Mutating a nanobody against a Caballeronia calidae protein kinase

The target is a serine/threonine protein kinase from Caballeronia calidae, possibly a single domain of it: MYSMGIYFLEILLEPIPGDGWTGAARFSRRDDYKRHADVPKAVFPSHIVRPTKGSAEAAIADWARGLVETSADVVEASLRLAGEA

The starting nanobody, numbered sequentially along its chain, is: QVQLVESGGGSVQAGGSLRLSCAASGQTSSIKALGWFRQAPGKEREGVAALRTSDGKTYYADSVKGRFTVSLDNAKNTVYLQMNSLKPEDTALYYCAATLQELPYYLISVFYAYWGQGTQVTVSA

Here is the predicted structure of the unmutated complex.
């Protein structure tokens, strides 16, 4: 788990059978853990594949940091939807 | 915001057939993909079959191609898995999963946000 200002970031990794590794970024808000045991989370699939788990994690983490830097409104919109259940 | 309820699991002898159902409710018009995953005891969860809702394209694990068919009834918001020529190796807990996101790969479980509780399929020799 990575800490990124007001967000926590998890990198979820999975092997592709017969191929490399891919994964997704899962975001949550730091402040939501103060109020609930069951925190809203938003999952963003990457389009990244790498030969190893470690190289996939590094590439996907860099990509996910870019989401916050350039598209925070998209991350927030997805978290809002996740909390509306 | 999407609830999924699987049904149709049970016991069958090898060579038999079963049809699993997954009823979706909530924000079903926003679903971009529906998938079936399975997990046998002591094994990792694996993708079985999936459907892209935009055009109906289907995806299958090599181990089930030609035997399993995924389909969607939009009127009932229900995805099906028709399982034919069942083998003991197909014994597992079967899960329905959904995502509201476009996917680059359809049989990767970490890409799916919504999950059912699963239905057991047991295939005896």
């Amino acid at each position: 788990m990575y800490s990124m200002g007001i967000y926590f970031l998890e990198i979820l990794l999975e092997p592709i059978p017969g191929d490399g590794w891919t994964g997704a970024a899962r975001f949550s808000r730091r402040d939501d853990y103060k109020r609930h045991a069951d925190v809203p989370k938003a999952v963003f699939p990457s389009h990244i594949v790498r030969p190893t788990k470690g190289s996939a994690e590094a590439a996907i983490a860099d990509w996910a940091r870019g989401l916050v830097e350039t598209s925070a409104d998209v991350v927030e919109a997805s978290l809002r939807l996740a909390g509306e259940a | 915001q999407v609830q999924l309820v699987e049904s149709g699991g049970g016991s069958v002898q090898a060579g038999g057939s079963l049809r699993l159902s997954c009823a979706a409710s909530g924000q079903t018009s926003s679903i971009k993909a529906l998938g079936w995953f399975r997990q046998a005891p002591g094994k990792e969860r694996e993708g079985v079959a999936a459907l892209r809702t935009s055009d109906g394209k289907t995806y299958y694990a090599d181990s089930v191609k030609g035997r399993f068919t995924v389909s969607l009834d939009n009127a009932k918001n229900t995805v099906y898995l028709q399982m034919n020529s069942l083998k003991p190796e197909d014994t597992a807990l079967y899960y329905c999963a959904a995502t509201l996101q476009e996917l680059p790969y359809y049989l990767i479980s970490v890409f799916y946000a919504y999950w059912g509780q699963g239905t057991q399929v047991t295939v005896s020799a």

Every structure here, and every gain, loss or neutral effect, is a computational estimate rather than a measurement.

1. Q: The binder's V110, in the CDR3 loop, rests against target L12 and E14 and hydrogen-bonds to E14 through its backbone. How does V110->L compare with the parent, the best design so far?
A: It is predicted to be damaging. Leucine keeps those contacts and adds target L13 and G23, and binder Y105 gains a hydrogen bond to target D19. But binder Q1 leaves target E84 and A85, and L103 leaves P45. The longer side chain may shift the whole nanobody, so the parent stays.

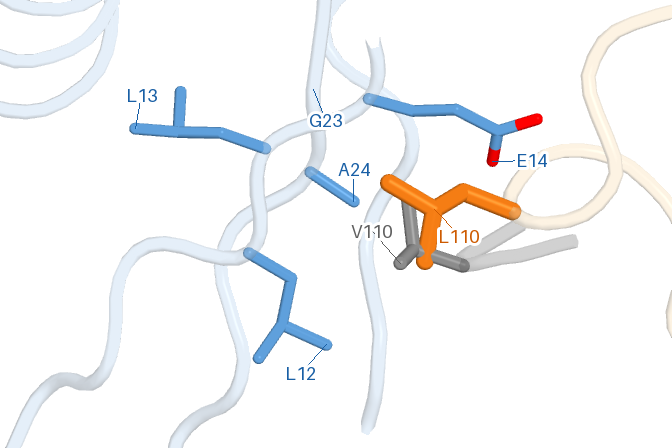
V110->L beside target L12, L13, E14, G23 and A24, with the old side chain gray, the new one orange and the target's residues blue. These views use one predicted model apiece and draw its polar contacts as dashes; the text follows the consensus of the predictions, so the two can differ.

2. Q: In the same loop, I108 lies against target E14, I16 and T22, while S109 hydrogen-bonds to E14 through backbone and side chain. What comes of I108->V + S109->Y?
A: The pair is predicted to be severely damaging, leaving no reliable binding arrangement. Valine may fill too little space or tyrosine too much, but their effects cannot be separated.

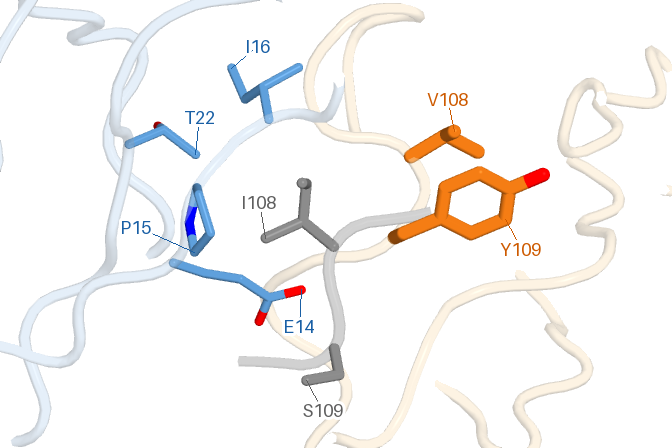
I108->V + S109->Y, overlaid on the parent's pose, near target E14, P15, I16 and T22.

3. Q: What if S109->V alone replaces the hydroxyl that bonds to target E14?
A: Severe damage is predicted, and the nanobody has no dependable placement. Valine branches right beside the backbone, which may crowd the main-chain hydrogen bond to E14.

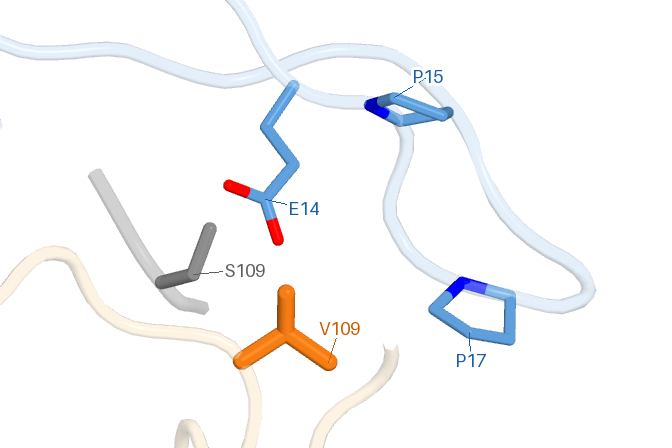
S109->V, overlaid on the parent's pose, near target E14, P15 and P17.

4. Q: Does I108->F suit the space that isoleucine occupies by target E14, I16 and T22?
A: This variant is predicted to be very damaging, and its modelled complex is uncertain. Both residues are hydrophobic, so the likely trouble is the size and flat shape of the ring.

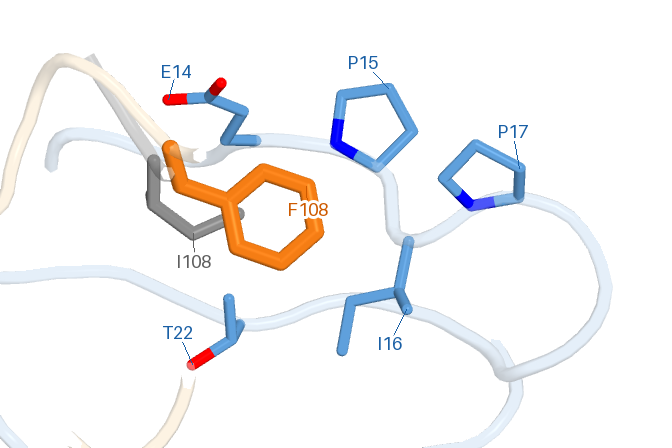
I108->F with target E14, P15, I16, P17 and T22.

5. Q: S109->A trims away the hydroxyl that bonds to target E14. What is the effect?
A: The mutation is predicted to be tolerated, roughly matching the parent, which is retained. Alanine keeps the backbone hydrogen bond to E14. This suggests that small size matters more here than the side-chain bond.

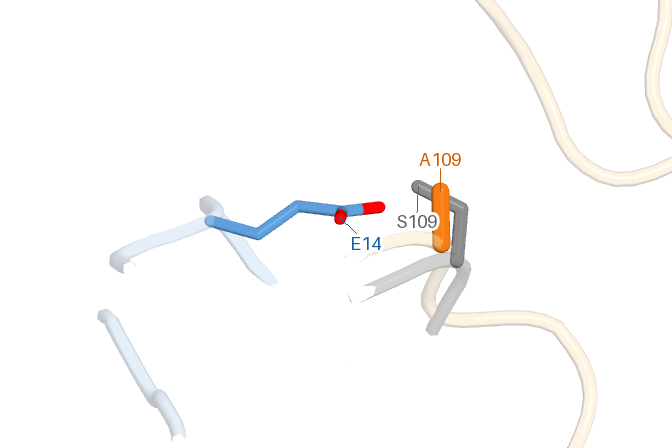
S109->A next to target E14.

6. Q: The binder's Y105 touches target I16 and V49, and its F111 covers target T22, G23, A24 and P45. How does Y105->M + F111->N fare?
A: Losing both CDR3 rings is predicted to be severely damaging, with no credible docking left. Small, polar asparagine seems a poor cover for a largely nonpolar patch, though methionine may share the blame.

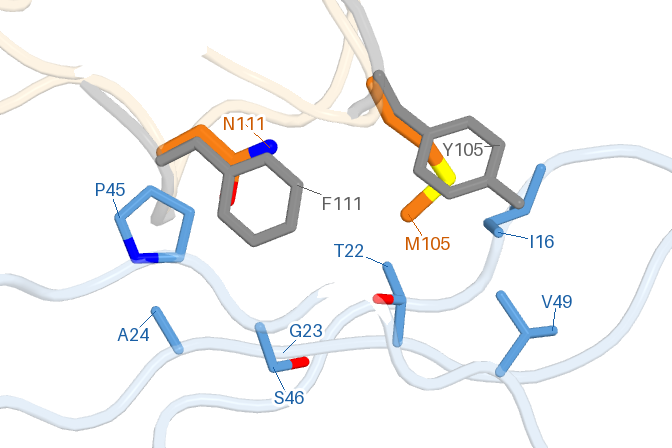
Y105->M + F111->N, overlaid on the parent's pose, near target I16, T22, G23, A24, P45 and V49.

7. Q: In CDR3, L103 leans on target P45, and Y105 on I16 and V49. What follows from L103->V + Y105->R?
A: The combination is predicted to be advantageous and becomes the parent. V103 only grazes P45, while R105 keeps I16 and forms a salt bridge with target D19. Elsewhere, binder I108 loses target I16 and F111 loses T22. The charge pair could explain the gain, but neither mutation is tested alone.

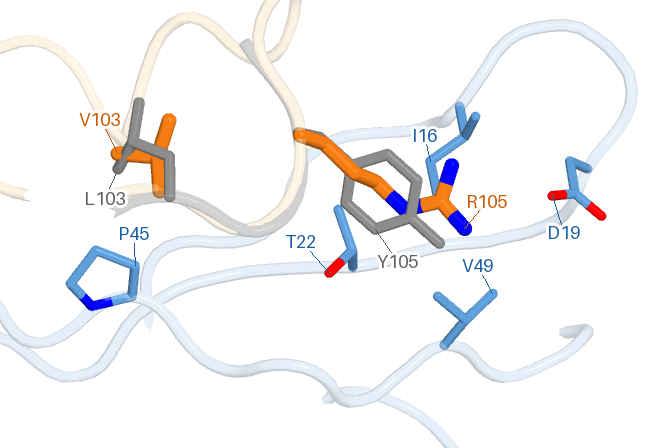
L103->V + Y105->R among target I16, D19, T22, P45 and V49.

8. Q: The binder's I108 now contacts target E14 and T22. What does I108->R do?
A: It is predicted to be highly damaging, and no trustworthy complex emerges. Although E14 offers an opposite charge, the site probably needs compact nonpolar packing that a long, charged side chain cannot supply.

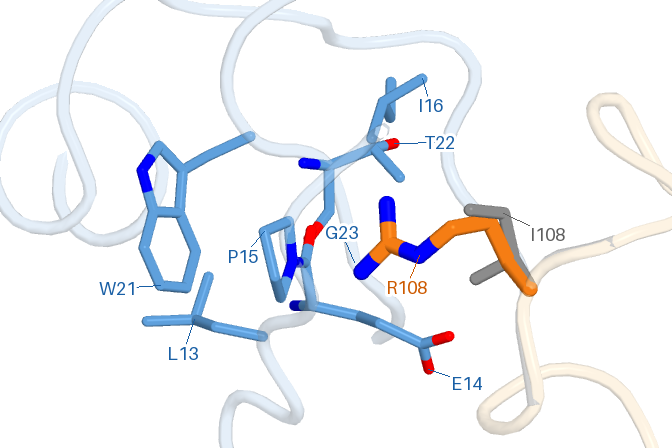
I108->R, overlaid on the parent's pose, near target E14, P15, I16, W21 and T22.

9. Q: The ring of binder F111 sits on target G23, A24 and P45. How does F111->W compare?
A: Tryptophan is predicted to be severely damaging, leaving the binding mode unresolved. Glycine and alanine plausibly make room for a single ring, but not for a fused pair.

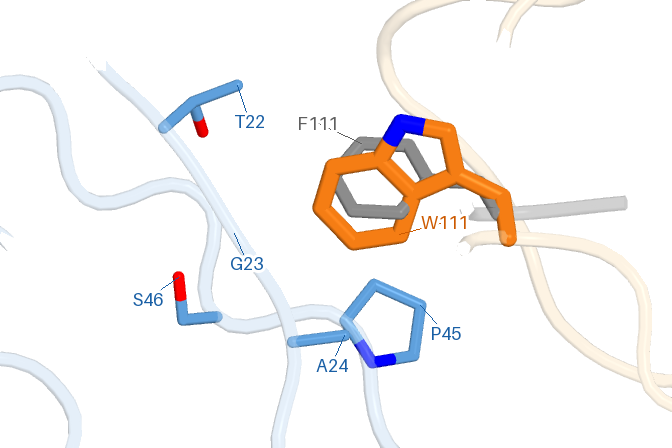
F111->W with target T22, G23, A24, P45 and S46.

10. Q: The binder's V110 touches target L12 and bonds through its backbone to E14. What happens with V110->S?
A: The prediction is again severe damage, without a convincing placement. Serine offers L12 little nonpolar surface. Since leucine also does worse, the position seems to need both valine's hydrophobicity and its size.

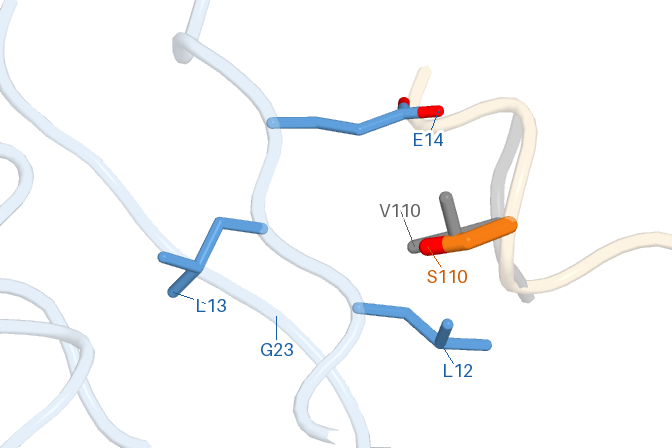
V110->S with target L12, L13, E14 and G23.

11. Q: F111->H puts a smaller, polar ring where phenylalanine meets target G23, A24 and P45. What is the result?
A: Histidine is predicted to be damaging, though less so than tryptophan. It keeps P45 and hydrogen-bonds to the G23 backbone, but gives up A24. Binder Q101 also gains a hydrogen bond to target S78, and V110 reaches G23. These additions apparently do not repay the lost nonpolar cover.

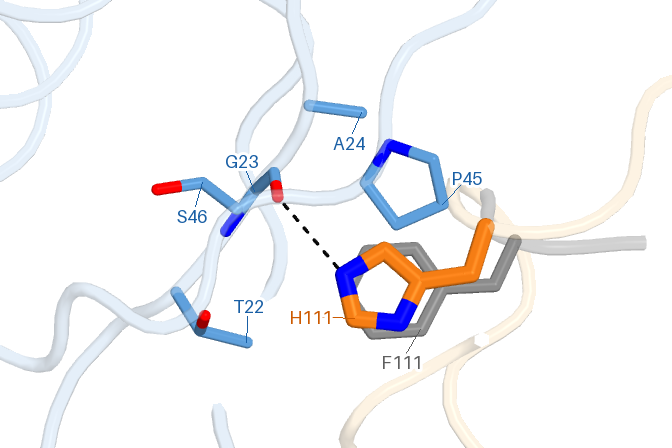
F111->H with target T22, G23, A24, P45 and S46.

12. Q: The binder's R105 touches target I16 and pairs with D19, while V110 meets L12 and E14. Where does R105->F + V110->M lead?
A: Together they are predicted to be very damaging, and the model settles on no reliable interface. Phenylalanine cannot form the salt bridge, and methionine may be too long for valine's site. Either could be responsible.

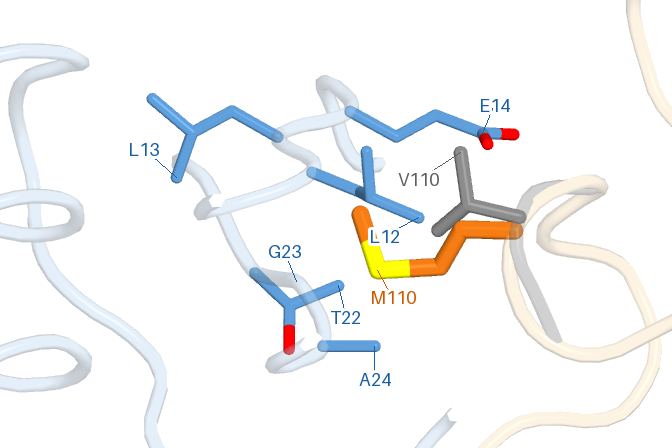
The V110->M mutation of this variant, overlaid on the parent's pose, near target L12, L13, E14, T22, G23 and A24.

13. Q: What does R105->T do by itself, where arginine spans target I16 and D19?
A: It is predicted to be severely damaging, with the docking left in doubt. Threonine is uncharged and probably too short to reach either partner well. Tyrosine serves here in the starting design, so reach may matter as well as charge.

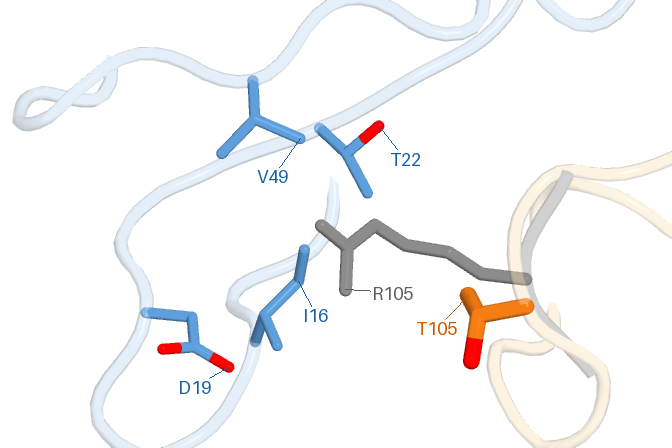
R105->T with target I16, D19, T22 and V49.

14. Q: I108->T keeps the branching of the side chain that lies on target E14 and T22. How does it perform?
A: Heavy damage is predicted, and no dependable complex forms in the model. Threonine is shorter and more polar. With the phenylalanine and arginine results, this points to a close fit around isoleucine.

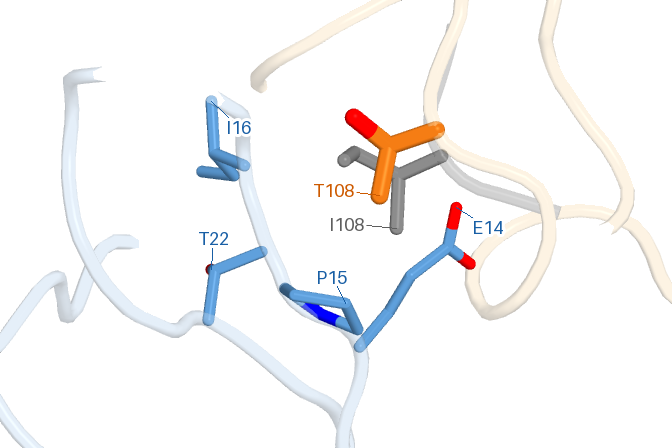
I108->T with target E14, P15, I16 and T22.

15. Q: S109 still bonds to target E14 through backbone and side chain. What does S109->A do in a parent carrying V103 and R105?
A: This time it is predicted to be advantageous, and it is carried forward. The backbone bond to E14 remains, and neighbouring V110 gains contact with target G23. The loop may settle a little differently, though the contacts do not fully explain why the same mutation is neutral in the earlier parent.

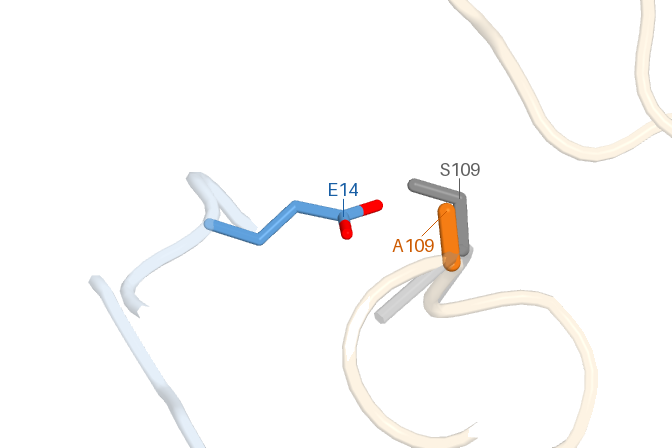
S109->A beside target E14.

16. Q: In this parent, R105 rests on target I16 with no steady salt bridge, and I108 on E14 and T22. What about R105->S + I108->P?
A: The variant is predicted to be severely damaging and cannot be placed with confidence. Serine lacks reach, and proline may distort the backbone just before the residues that bond to E14. Their shares are unknown.

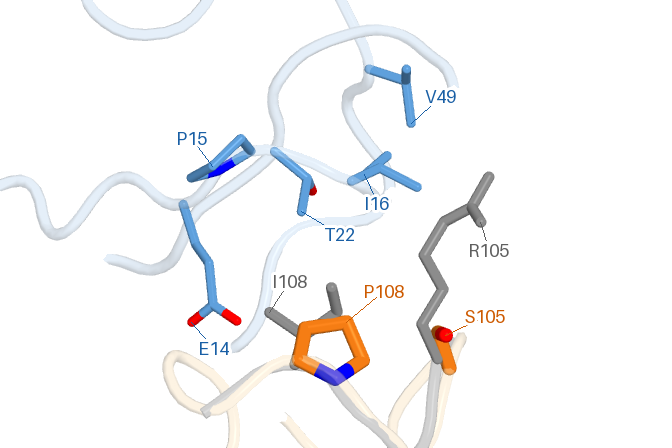
R105->S + I108->P, overlaid on the parent's pose, near target E14, P15, I16, T22 and V49.

17. Q: The binder's P104, also in CDR3, touches target H47. How does the interface respond to P104->K?
A: Lysine is predicted to be tolerated, with no clear gain, so the parent keeps proline. The H47 contact survives, suggesting that this spot does not depend on proline's rigid ring.

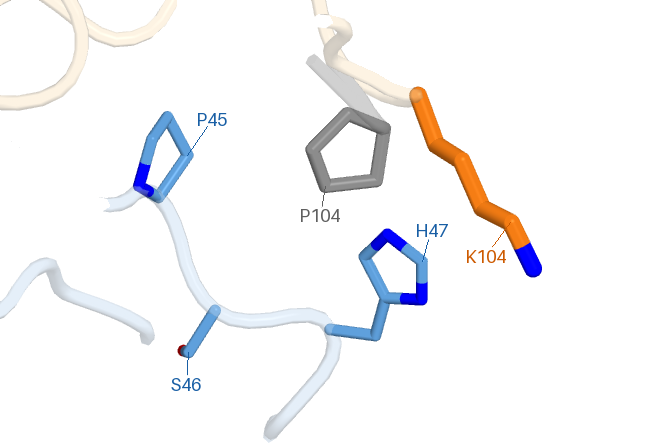
P104->K with target P45, S46 and H47.

18. Q: L100 in CDR3 contacts L81 on a target helix. What does L100->F bring?
A: The mutation is predicted to be advantageous and joins the parent. Phenylalanine meets the same L81 and finds no new partner. Its broader nonpolar face may simply cover that leucine better.

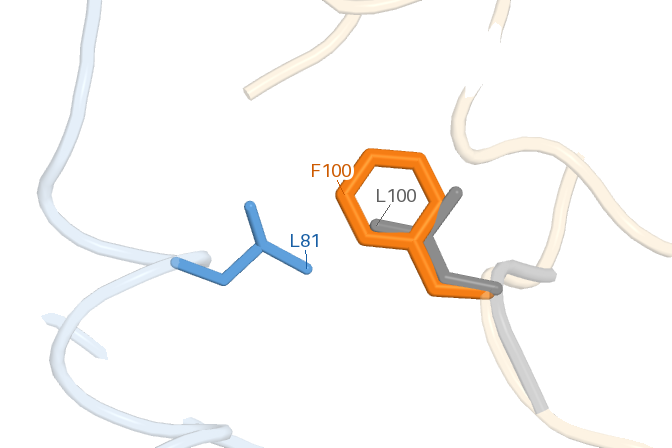
L100->F beside target L81.

19. Q: The binder's Q27, in CDR1, hydrogen-bonds to target E84, and F100 rests on L81. What is the verdict on Q27->E + F100->I?
A: The pair is predicted to be severely damaging. E27 puts a negative charge near E84, and I100 has no stable target contact. Binder Q1 trades its backbone bond with E84 for a bond to the A82 backbone and contact with A85, while binder A113 leaves target V43. Repulsion and lost packing may both contribute.

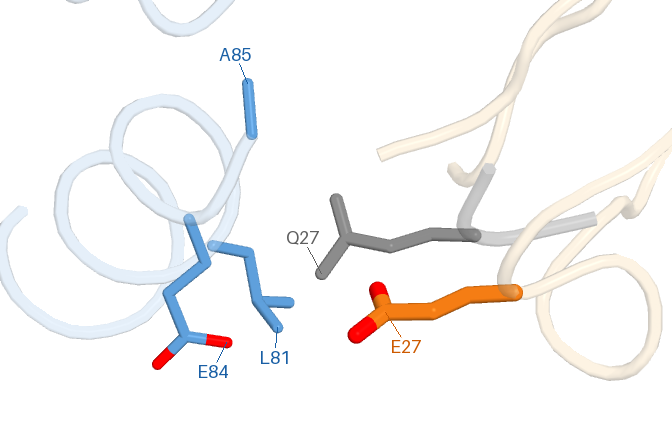
The Q27->E mutation of this variant with target L81, E84 and A85.

The best design is variant 18, carrying L100->F + L103->V + Y105->R + S109->A. It is predicted to be far better than the start, and its modelled interface is confident.

Its sequence is: QVQLVESGGGSVQAGGSLRLSCAASGQTSSIKALGWFRQAPGKEREGVAALRTSDGKTYYADSVKGRFTVSLDNAKNTVYLQMNSLKPEDTALYYCAATFQEVPRYLIAVFYAYWGQGTQVTVSA

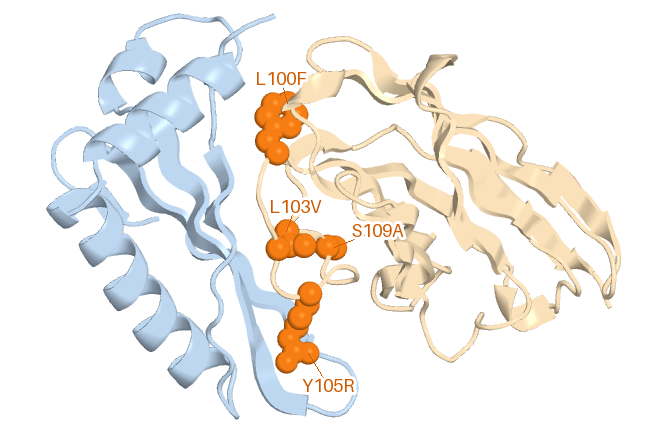
The final complex, with the target pale blue, the binder pale orange and the side chains that differ from the start as orange spheres.

What does this target want from a binder? The predictions favor a closely fitted CDR3 stretch from 108 to 111, lying along the target's strands. That means isoleucine at 108 against E14 and T22, a small residue at 109, valine at 110 against L12 and G23, and phenylalanine at 111 over G23, A24 and P45. The backbone at 109 and 110 hydrogen-bonds to target E14.

Around this core, the predictions favor a long side chain such as arginine at 105, reaching target I16, and phenylalanine at 100 against target L81. Binder Q101 and V103 meet target P45, A113 meets V43, and Q1 and Q27 hold E84. Position 104 accepts proline or lysine. They disfavor extra bulk from 108 to 111, polar replacements at 108, 110 and 111, short side chains at 105 and, less certainly, a negative charge facing target E84.